Minibinder design against a bacterial DUF1330 domain-containing protein

Target sequence: MAEHYIDPSPANFQAFKDLPRDEPILMLNLLRYRNLAQYPPGHEHHGNGWSGRRAYEEYGTTSGPIFKRVGGEIVWRGAFQAMVTGPDDQSWHDGFVARYPHAGAFFEMITDADYKQAVINRTAALIDSRLMRFEPGEVGGGFG

Starting binder: QSPISSLYDEEDAAFFLQFGLSAVIQGDEERIEEIERLLEEGEEEAEEEGNEELRERFREYSREFDSYQQ

Predicted complex (target, then binder):
Amino acid sequence: MAEHYIDPSPANFQAFKDLPRDEPILMLNLLRYRNLAQYPPGHEHHGNGWSGRRAYEEYGTTSGPIFKRVGGEIVWRGAFQAMVTGPDDQSWHDGFVARYPHAGAFFEMITDADYKQAVINRTAALIDSRLMRFEPGEVGGGFG
Amino acid sequence: QSPISSLYDEEDAAFFLQFGLSAVIQGDEERIEEIERLLEEGEEEAEEEGNEELRERFREYSREFDSYQQ
């Protein structure tokens, strides 16, 4: 019944850290936005009426320089249309895949002081999400 | 060969801040308390290992987490 995942749990984060740090990674994101963004009291955007999607755009704008500096790039992006196979009551708004040249780049990004400010927008924007690490594979060919 | 290292480092502290912000926004008092405990444990473990730089990082992150709560 618990379907609201915004940030990793400590156990999942540890498992992520235990994987190789010096290999390229793909980070699959599935996003469901709040109707109204939820900023903490005292934040400059608290109560400003932004939608979750608008807050996520702000996250993209403010995190972008750090994401690019560490070598990140978006390699796939799409708007969700339908759950073809999966839980009947689960839906999303958007998805994307970010590629990092190695897992250490992701850690460099999340420990950056400017990113720590930017990520507040992401937390305010989302009611649910998935963040999954994949090893890059060859593309093309068939399904297998 | 098992690694012998602290359970917590600077990356853990940064991630706990991100996790804690979500807990504050949601009003999840149990997770807020859990984050406070994890940051304290990280500082204590760094002290036991004699890692002054890491100890100072956890103290800084604890102050930052307090600021999320007004």
């Amino acid at each position: 019944m618990a379907e609201h995942y915004i940030d990793p749990s400590p156990a999942n984060f540890q498992a992520f850290k235990d994987l190789p740090r010096d290999e390229p990674i793909l980070m699959l994101n599935l996003l469901r936005y709040r109707n109204l963004a939820q900023y903490p009291p005292g934040h400059e955007h608290h109560g400003n009426g932004w939608s979750g999607r608008r807050a996520y755009e702000e996250y993209g704008t403010t995190s972008g320089p750090i994401f690019k500096r560490v070598g990140g790039e978006i390699v796939w992006r799409g708007a969700f249309q339908a759950m073809v196979t999966g839980p009947d009551d689960q839906s999303w708004h958007d998805g994307f895949v970010a590629r990092y040249p190695h897992a250490g780049a992701f850690f460099e990004m999340i420990t950056d002081a400017d990113y720590k400010q930017a990520v507040i927008n992401r937390t305010a924007a989302l009611i649910d999400s998935r963040l999954m690490r994949f090893e890059p594979g060859e593309v093309g060919g068939g399904f297998g | 060969q098992s690694p012998i290292s602290s359970l917590y480092d600077e990356e853990d502290a940064a991630f706990f801040l991100q996790f804690g912000l979500s807990a504050v926004i949601q009003g999840d008092e149990e997770r807020i308390e859990e984050i406070e405990r994890l940051l304290e444990e990280g500082e204590e473990e760094a002290e036991e290992e004699g890692n002054e730089e890491l100890r100072e990082r956890f103290r800084e992150y604890s102050r930052e987490f307090d600021s999320y709560q007004q």

All structures and binding effects described here were predicted by computation, and none was measured experimentally.

1. E11D+D12L+F15I ranked worse than the starting binder, which remained the parent sequence, the design on which the next step was built. The substitutions shortened one acidic side chain in helix 1, removed another and replaced an aromatic ring with a branched chain. Neither design could be placed reliably on the target, so contacts offered no explanation.

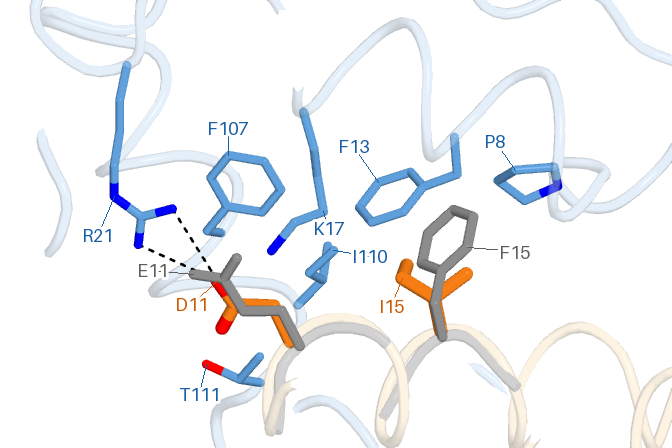
E11D and F15I near target F13, K17 and R21, with old side chains in gray, new ones in orange and target residues in blue. Only one of the repeated predictions is pictured each time, with dashes for its possible hydrogen bonds; only those that persist from model to model count as bonds in the text.

2. With E11L+D12E+L38Y, computed binding went down. Helix 1 lost the charge at position 11 and gained a longer acid at 12, while helix 2 took an aromatic residue. The binding arrangement was again uncertain, leaving the cause open.

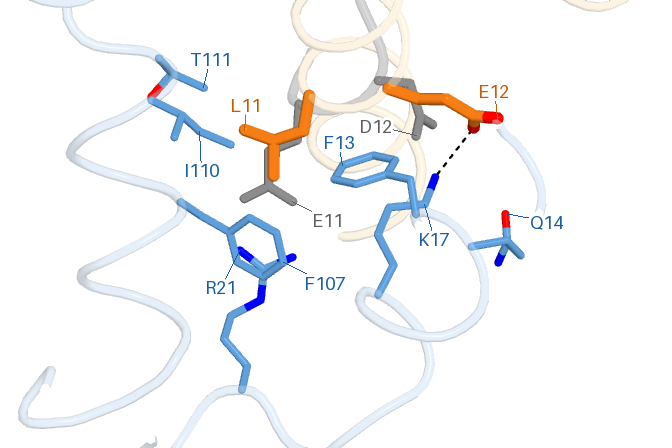
E11L and D12E near target F13, Q14, K17 and R21.

3. F16Y+Q26F, both in helix 1, ranked about the same and were not kept. This variant could be placed on the target, with binder Y16 against target P10, but the new ring at position 26 found no consistent partner.

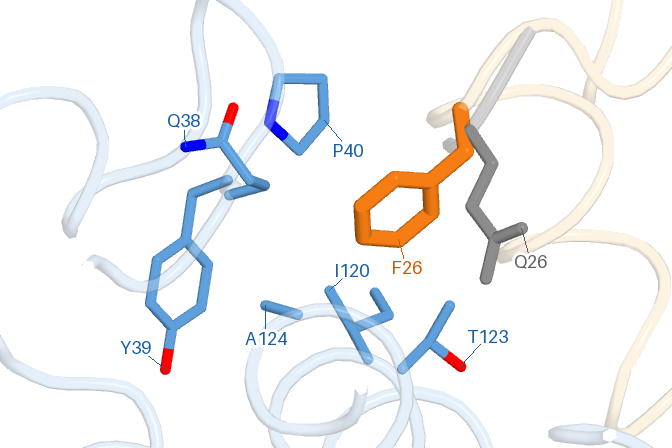
Q26F near target Q38, P40 and T123, with the old binder overlaid on the new pose.

4. Predicted affinity rose sharply with S2D+L17F, and this became the parent sequence. Where the starting binder had no well-defined placement, F17 in helix 1 now lay against target K116 and I120. D2, in the N-terminal loop, made no lasting contact. A phenyl ring could plausibly cover the lysine's hydrocarbon stem and the neighboring isoleucine better than leucine, although neither substitution was tested alone.

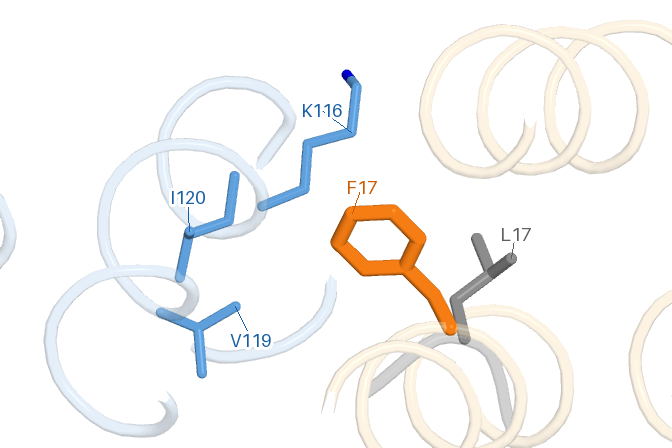
L17F beside target K116, V119 and I120.

5. Y68L, near the end of helix 3, ranked better and was carried forward. The tyrosine had rested against target P40, G42, H43 and I120. Leucine kept the packing with P40, H43 and I120 and formed a backbone-to-backbone hydrogen bond with G42, while binder L21 gained contact with target T123. The smaller side chain may have let the main chain settle against this target loop.

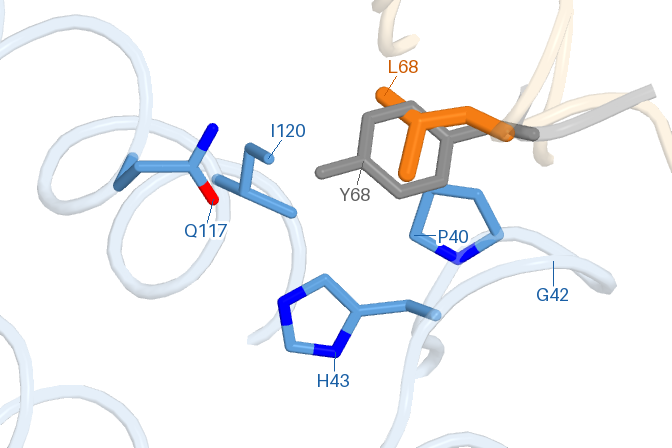
Y68L among target P40, G42, H43 and I120.

6. Q18M+Y61N left predicted affinity essentially unchanged, and the parent sequence stood. In helix 1, methionine kept the glutamine's contact with target V119 and also reached I110. In helix 3, binder Y61 and E64 had both packed against target K116; now N61 hydrogen-bonded to it and E64 formed a salt bridge. The new interactions may have roughly offset the lost packing.

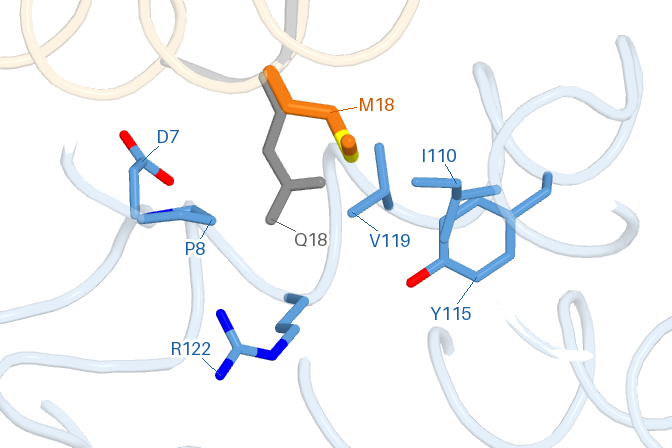
Q18M near target I110, Y115 and V119.

7. Predicted affinity decreased with F15P+F19M+I25V, all in helix 1. Binder F15 had covered target P8, S9, P10 and F13, of which proline retained only P8 and F13. M19 still met target P10, but the shorter V25 no longer reached T123, and binder F17 lost target I120. Thinner packing or proline's tendency to disrupt helices could have been responsible.

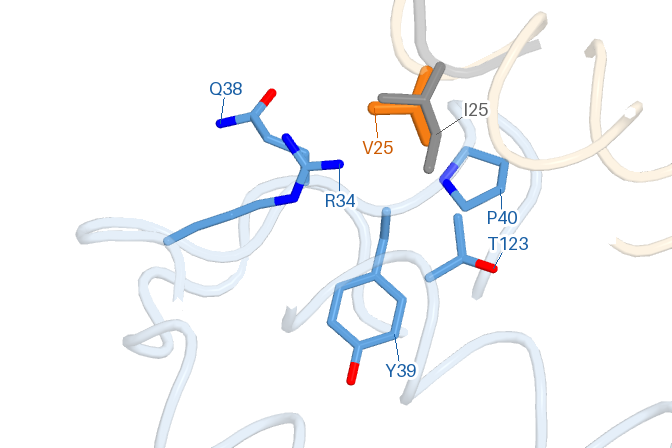
I25V beside target Q38, P40 and T123.

8. Q18L+L21M ranked worse. In the middle of helix 1, L18 extended the glutamine's contact with target V119 to I110, Y115 and K116. M21 held on to target I120 but exchanged V119 and T123 for K116. The binder shifted, and its E10 and E11 lost packing with target T111 and K17, respectively. Extra nonpolar contact here seemed to come at the expense of fit elsewhere.

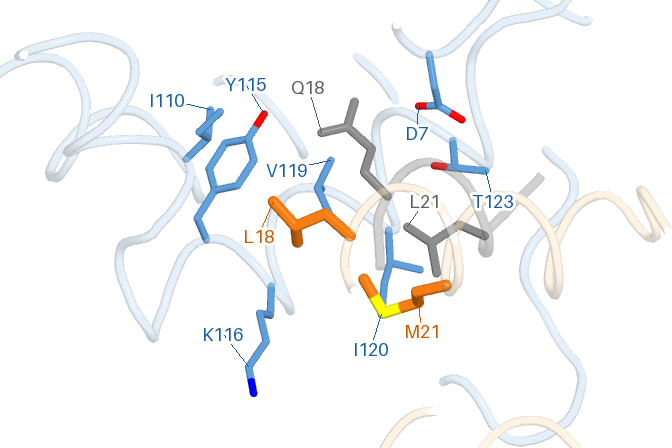
Q18L and L21M near target I110, K116, V119, I120 and T123.

9. Computed binding went down with L68T alone. Threonine preserved the backbone hydrogen bond to target G42 and the contact with P40, but did not reach H43 or I120. This suggested that the hydrogen bond was only part of what leucine offered, and that the site also called for a longer, nonpolar side chain.

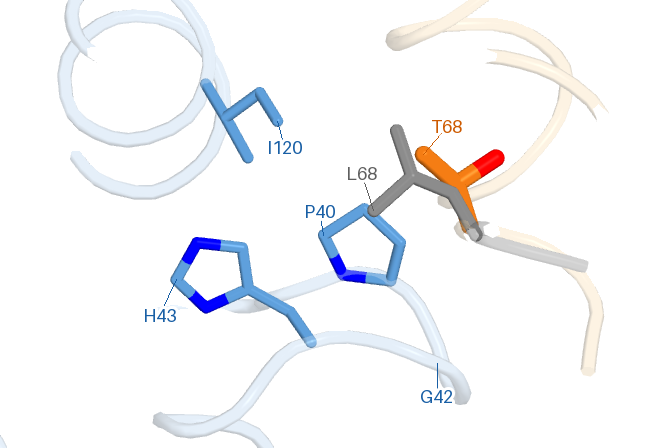
L68T with target P40, G42, H43 and I120.

10. F19V+V24M+L68F ranked level with the parent sequence and were not adopted. V19 gave up the phenylalanine's contact with target P10 and only grazed D7 and P8, while M24 met target P40 as valine had. F68 reproduced the leucine's contacts, including the bond to target G42, so a ring appeared tolerable there. Binder F17 lost target I120 without an evident net cost.

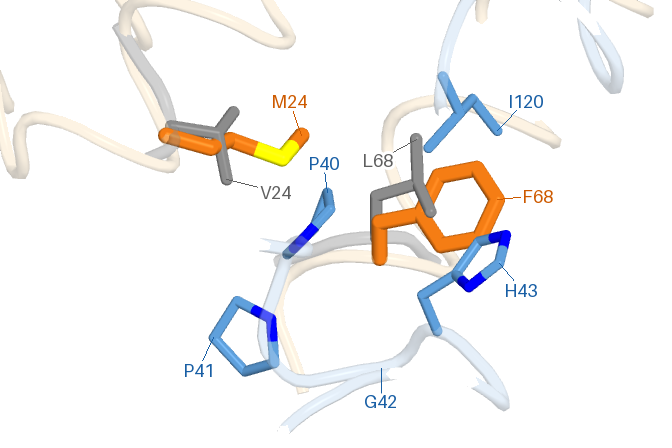
L68F and V24M around target P40, G42, H43 and I120.

11. I4F made no appreciable difference to computed binding and was not retained. Neither isoleucine nor phenylalanine at this N-terminal loop position engaged the target consistently, so the larger hydrophobic surface presumably went unused.

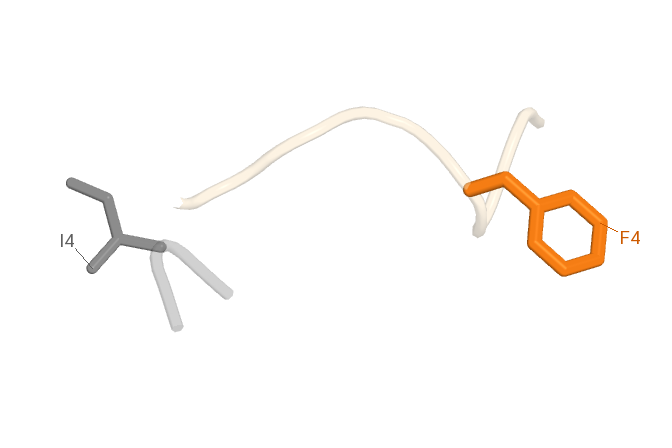
I4F, with the old binder overlaid on the new pose and no target residue near enough to draw.

12. With A14G+F17Y+S22A in helix 1, predicted affinity fell steeply. Glycine lost the alanine's contact with target T111, and A22 could not make the serine's hydrogen bond to target D7. Y17 stayed against target K116 and hydrogen-bonded to its backbone, but left V119 and I120. Any of these losses could have mattered, as could glycine's loosening of the helix.

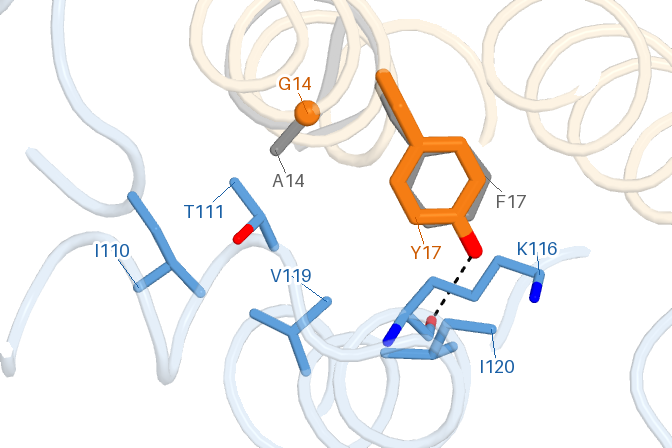
F17Y and A14G near target T111, K116, V119 and I120.

13. E10P+Q18M+L68Y ranked far worse. Proline at the start of helix 1 kept little of the glutamate's contact with target T111, while M18 met V119 as glutamine had. Y68 merely brushed target P40 and P41, losing the leucine's packing and backbone hydrogen bond. Binder Y61 and E64 also stopped packing against target K116. Despite a new salt bridge from E64 to that lysine, helix 3 appeared less well seated.

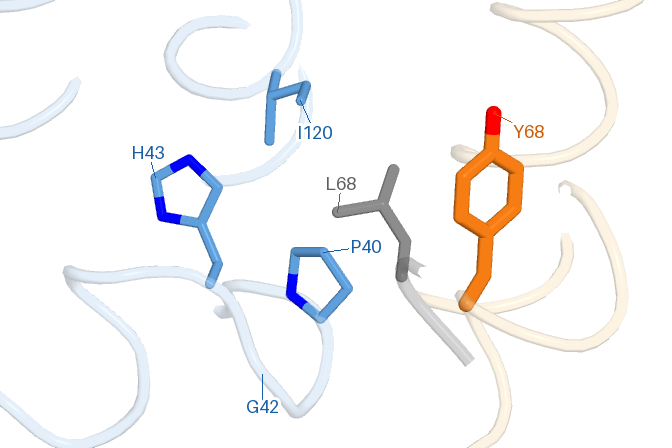
L68Y near target P40, G42, H43 and I120.

14. Predicted affinity decreased after E11R+S67E. Binder E11 in helix 1 had formed salt bridges with target K17 and R21. Arginine put a positive charge beside both, and the bridge from binder D9 to target K17 also disappeared. Position 67 in helix 3 hardly reached target G42 in either design, making the charge reversal the likelier cause, though it was not isolated.

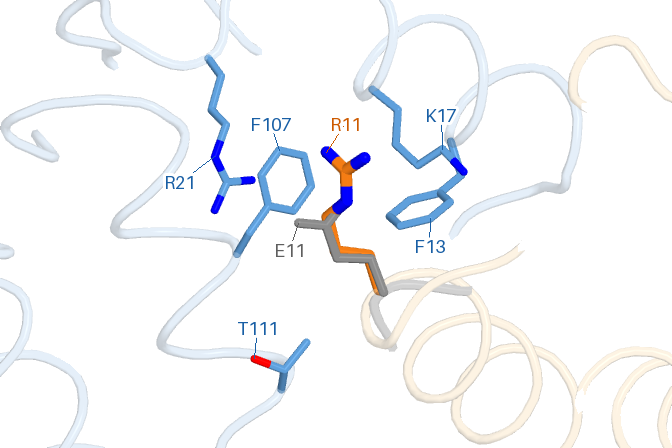
E11R beside target F13, K17, R21 and F107.

15. Computed binding held steady with D9N+E10L+E64Q, leaving the parent sequence in place. N9, in the loop before helix 1, lost the salt bridge to target K17, and L10 lay against T111 as glutamate had. In helix 3, Q64 kept the contacts with target K116 and Q117 and added a hydrogen bond to K116. These acidic charges seemed dispensable, unless gains masked losses.

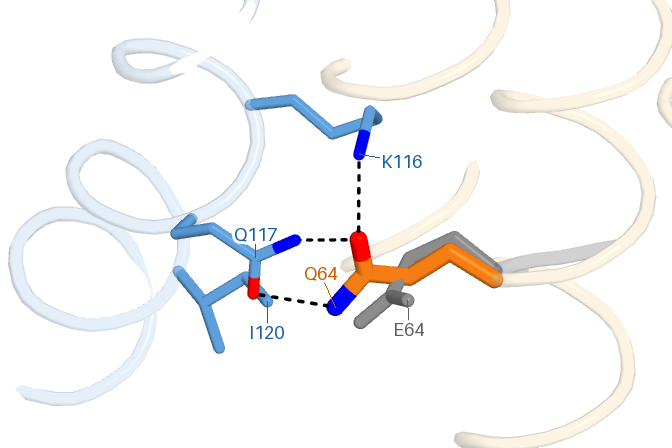
E64Q near target K116, Q117 and I120.

16. L21Q+V24Y brought a large fall in predicted affinity. Binder L21 in helix 1 had covered target V119, I120 and T123; glutamine retained only I120 and hydrogen-bonded to the backbone of K116. The bulky Y24 lost the valine's contact with target P40. The binder moved, giving up packing at the start of helix 1. Polarity at 21, bulk at 24 or both probably suited this largely nonpolar surface poorly.

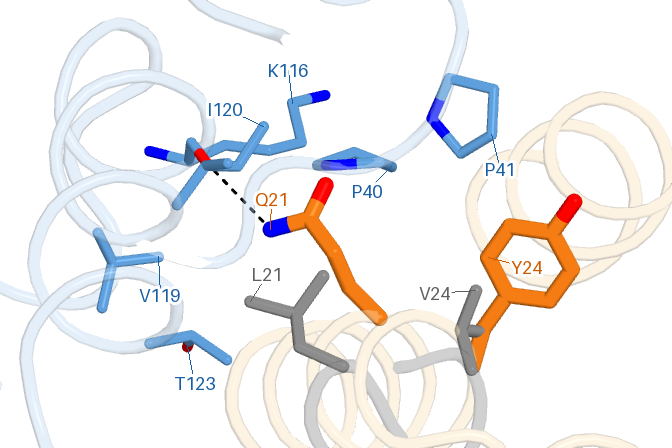
L21Q and V24Y near target P40, K116, V119, I120 and T123.

17. F15L+E49K+L68Y ranked worse. L15 kept target P8 and F13 but lost S9 and P10, while position 49 in helix 2 stayed out of the interface. Y68 packed where leucine had, without the backbone bond to target G42, and binder F17 lost target I120. The result was consistent with the preference for leucine over tyrosine in step 5.

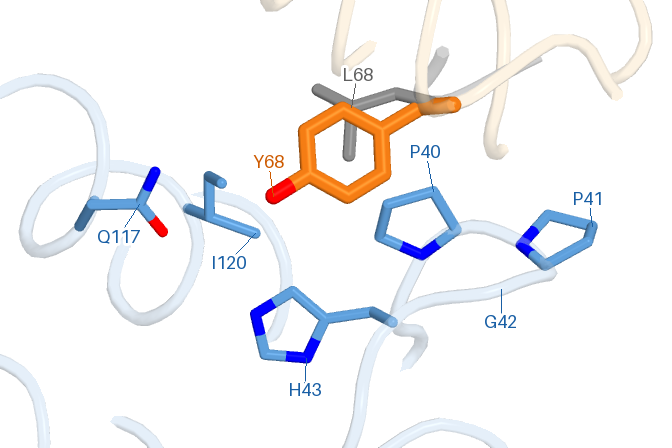
L68Y beside target P40, P41, G42, H43 and I120.

18. Computed binding went up with F15L+F19L+D66E, and all were kept. In helix 1, L15 again touched only target P8 and F13, L19 moved from target P10 to D7, and binder E11 gained packing with target F13. Position 66 in helix 3 had no regular target partner before or after. The smaller leucines may have fitted the target's N-terminal segment better, but F15L had also appeared in step 17, and no substitution could be credited individually.

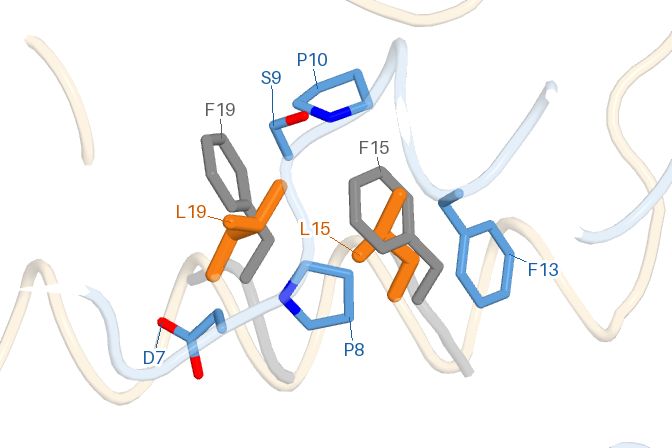
F15L and F19L along target D7, P8, S9, P10 and F13.

The best design came from step 18 and carried S2D+F15L+L17F+F19L+D66E+Y68L. It ranked far better than the starting binder, and its interface was predicted with confidence.

Final binder: QDPISSLYDEEDAALFFQLGLSAVIQGDEERIEEIERLLEEGEEEAEEEGNEELRERFREYSREFESLQQ

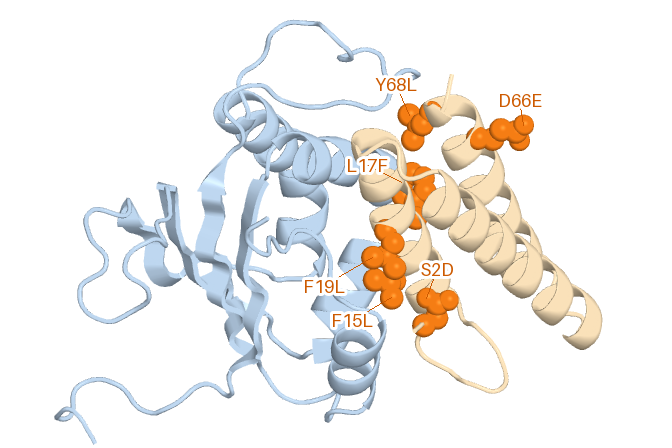
The final complex, with the target in pale blue, the binder in pale orange and side chains that differ from the start as orange spheres.

The predictions favored a nonpolar face on helix 1, with binder F17 and L21 over target V119 and I120, and the compact V24 and I25 against target P40. Leucines at binder positions 15 and 19 lined the target's N-terminal segment, where binder S22 hydrogen-bonded to target D7. Acidic side chains suited target K17 and R21, chiefly binder E11, with binder D9 and D12 also pairing with K17. On helix 3, Y61 and E64 lay against target K116. The clearest preference was for leucine at binder position 68, which reached target P40, H43 and I120 while allowing the backbone bond to G42.

The predictions disfavored threonine or tyrosine at binder position 68. On the less direct evidence of combined substitutions, they also argued against positive charge at 11, proline or glycine in the first half of helix 1, added polarity at 17 or 21, and a large ring at 24. New hydrogen bonds or salt bridges did not raise predicted affinity when they came at the cost of nonpolar packing.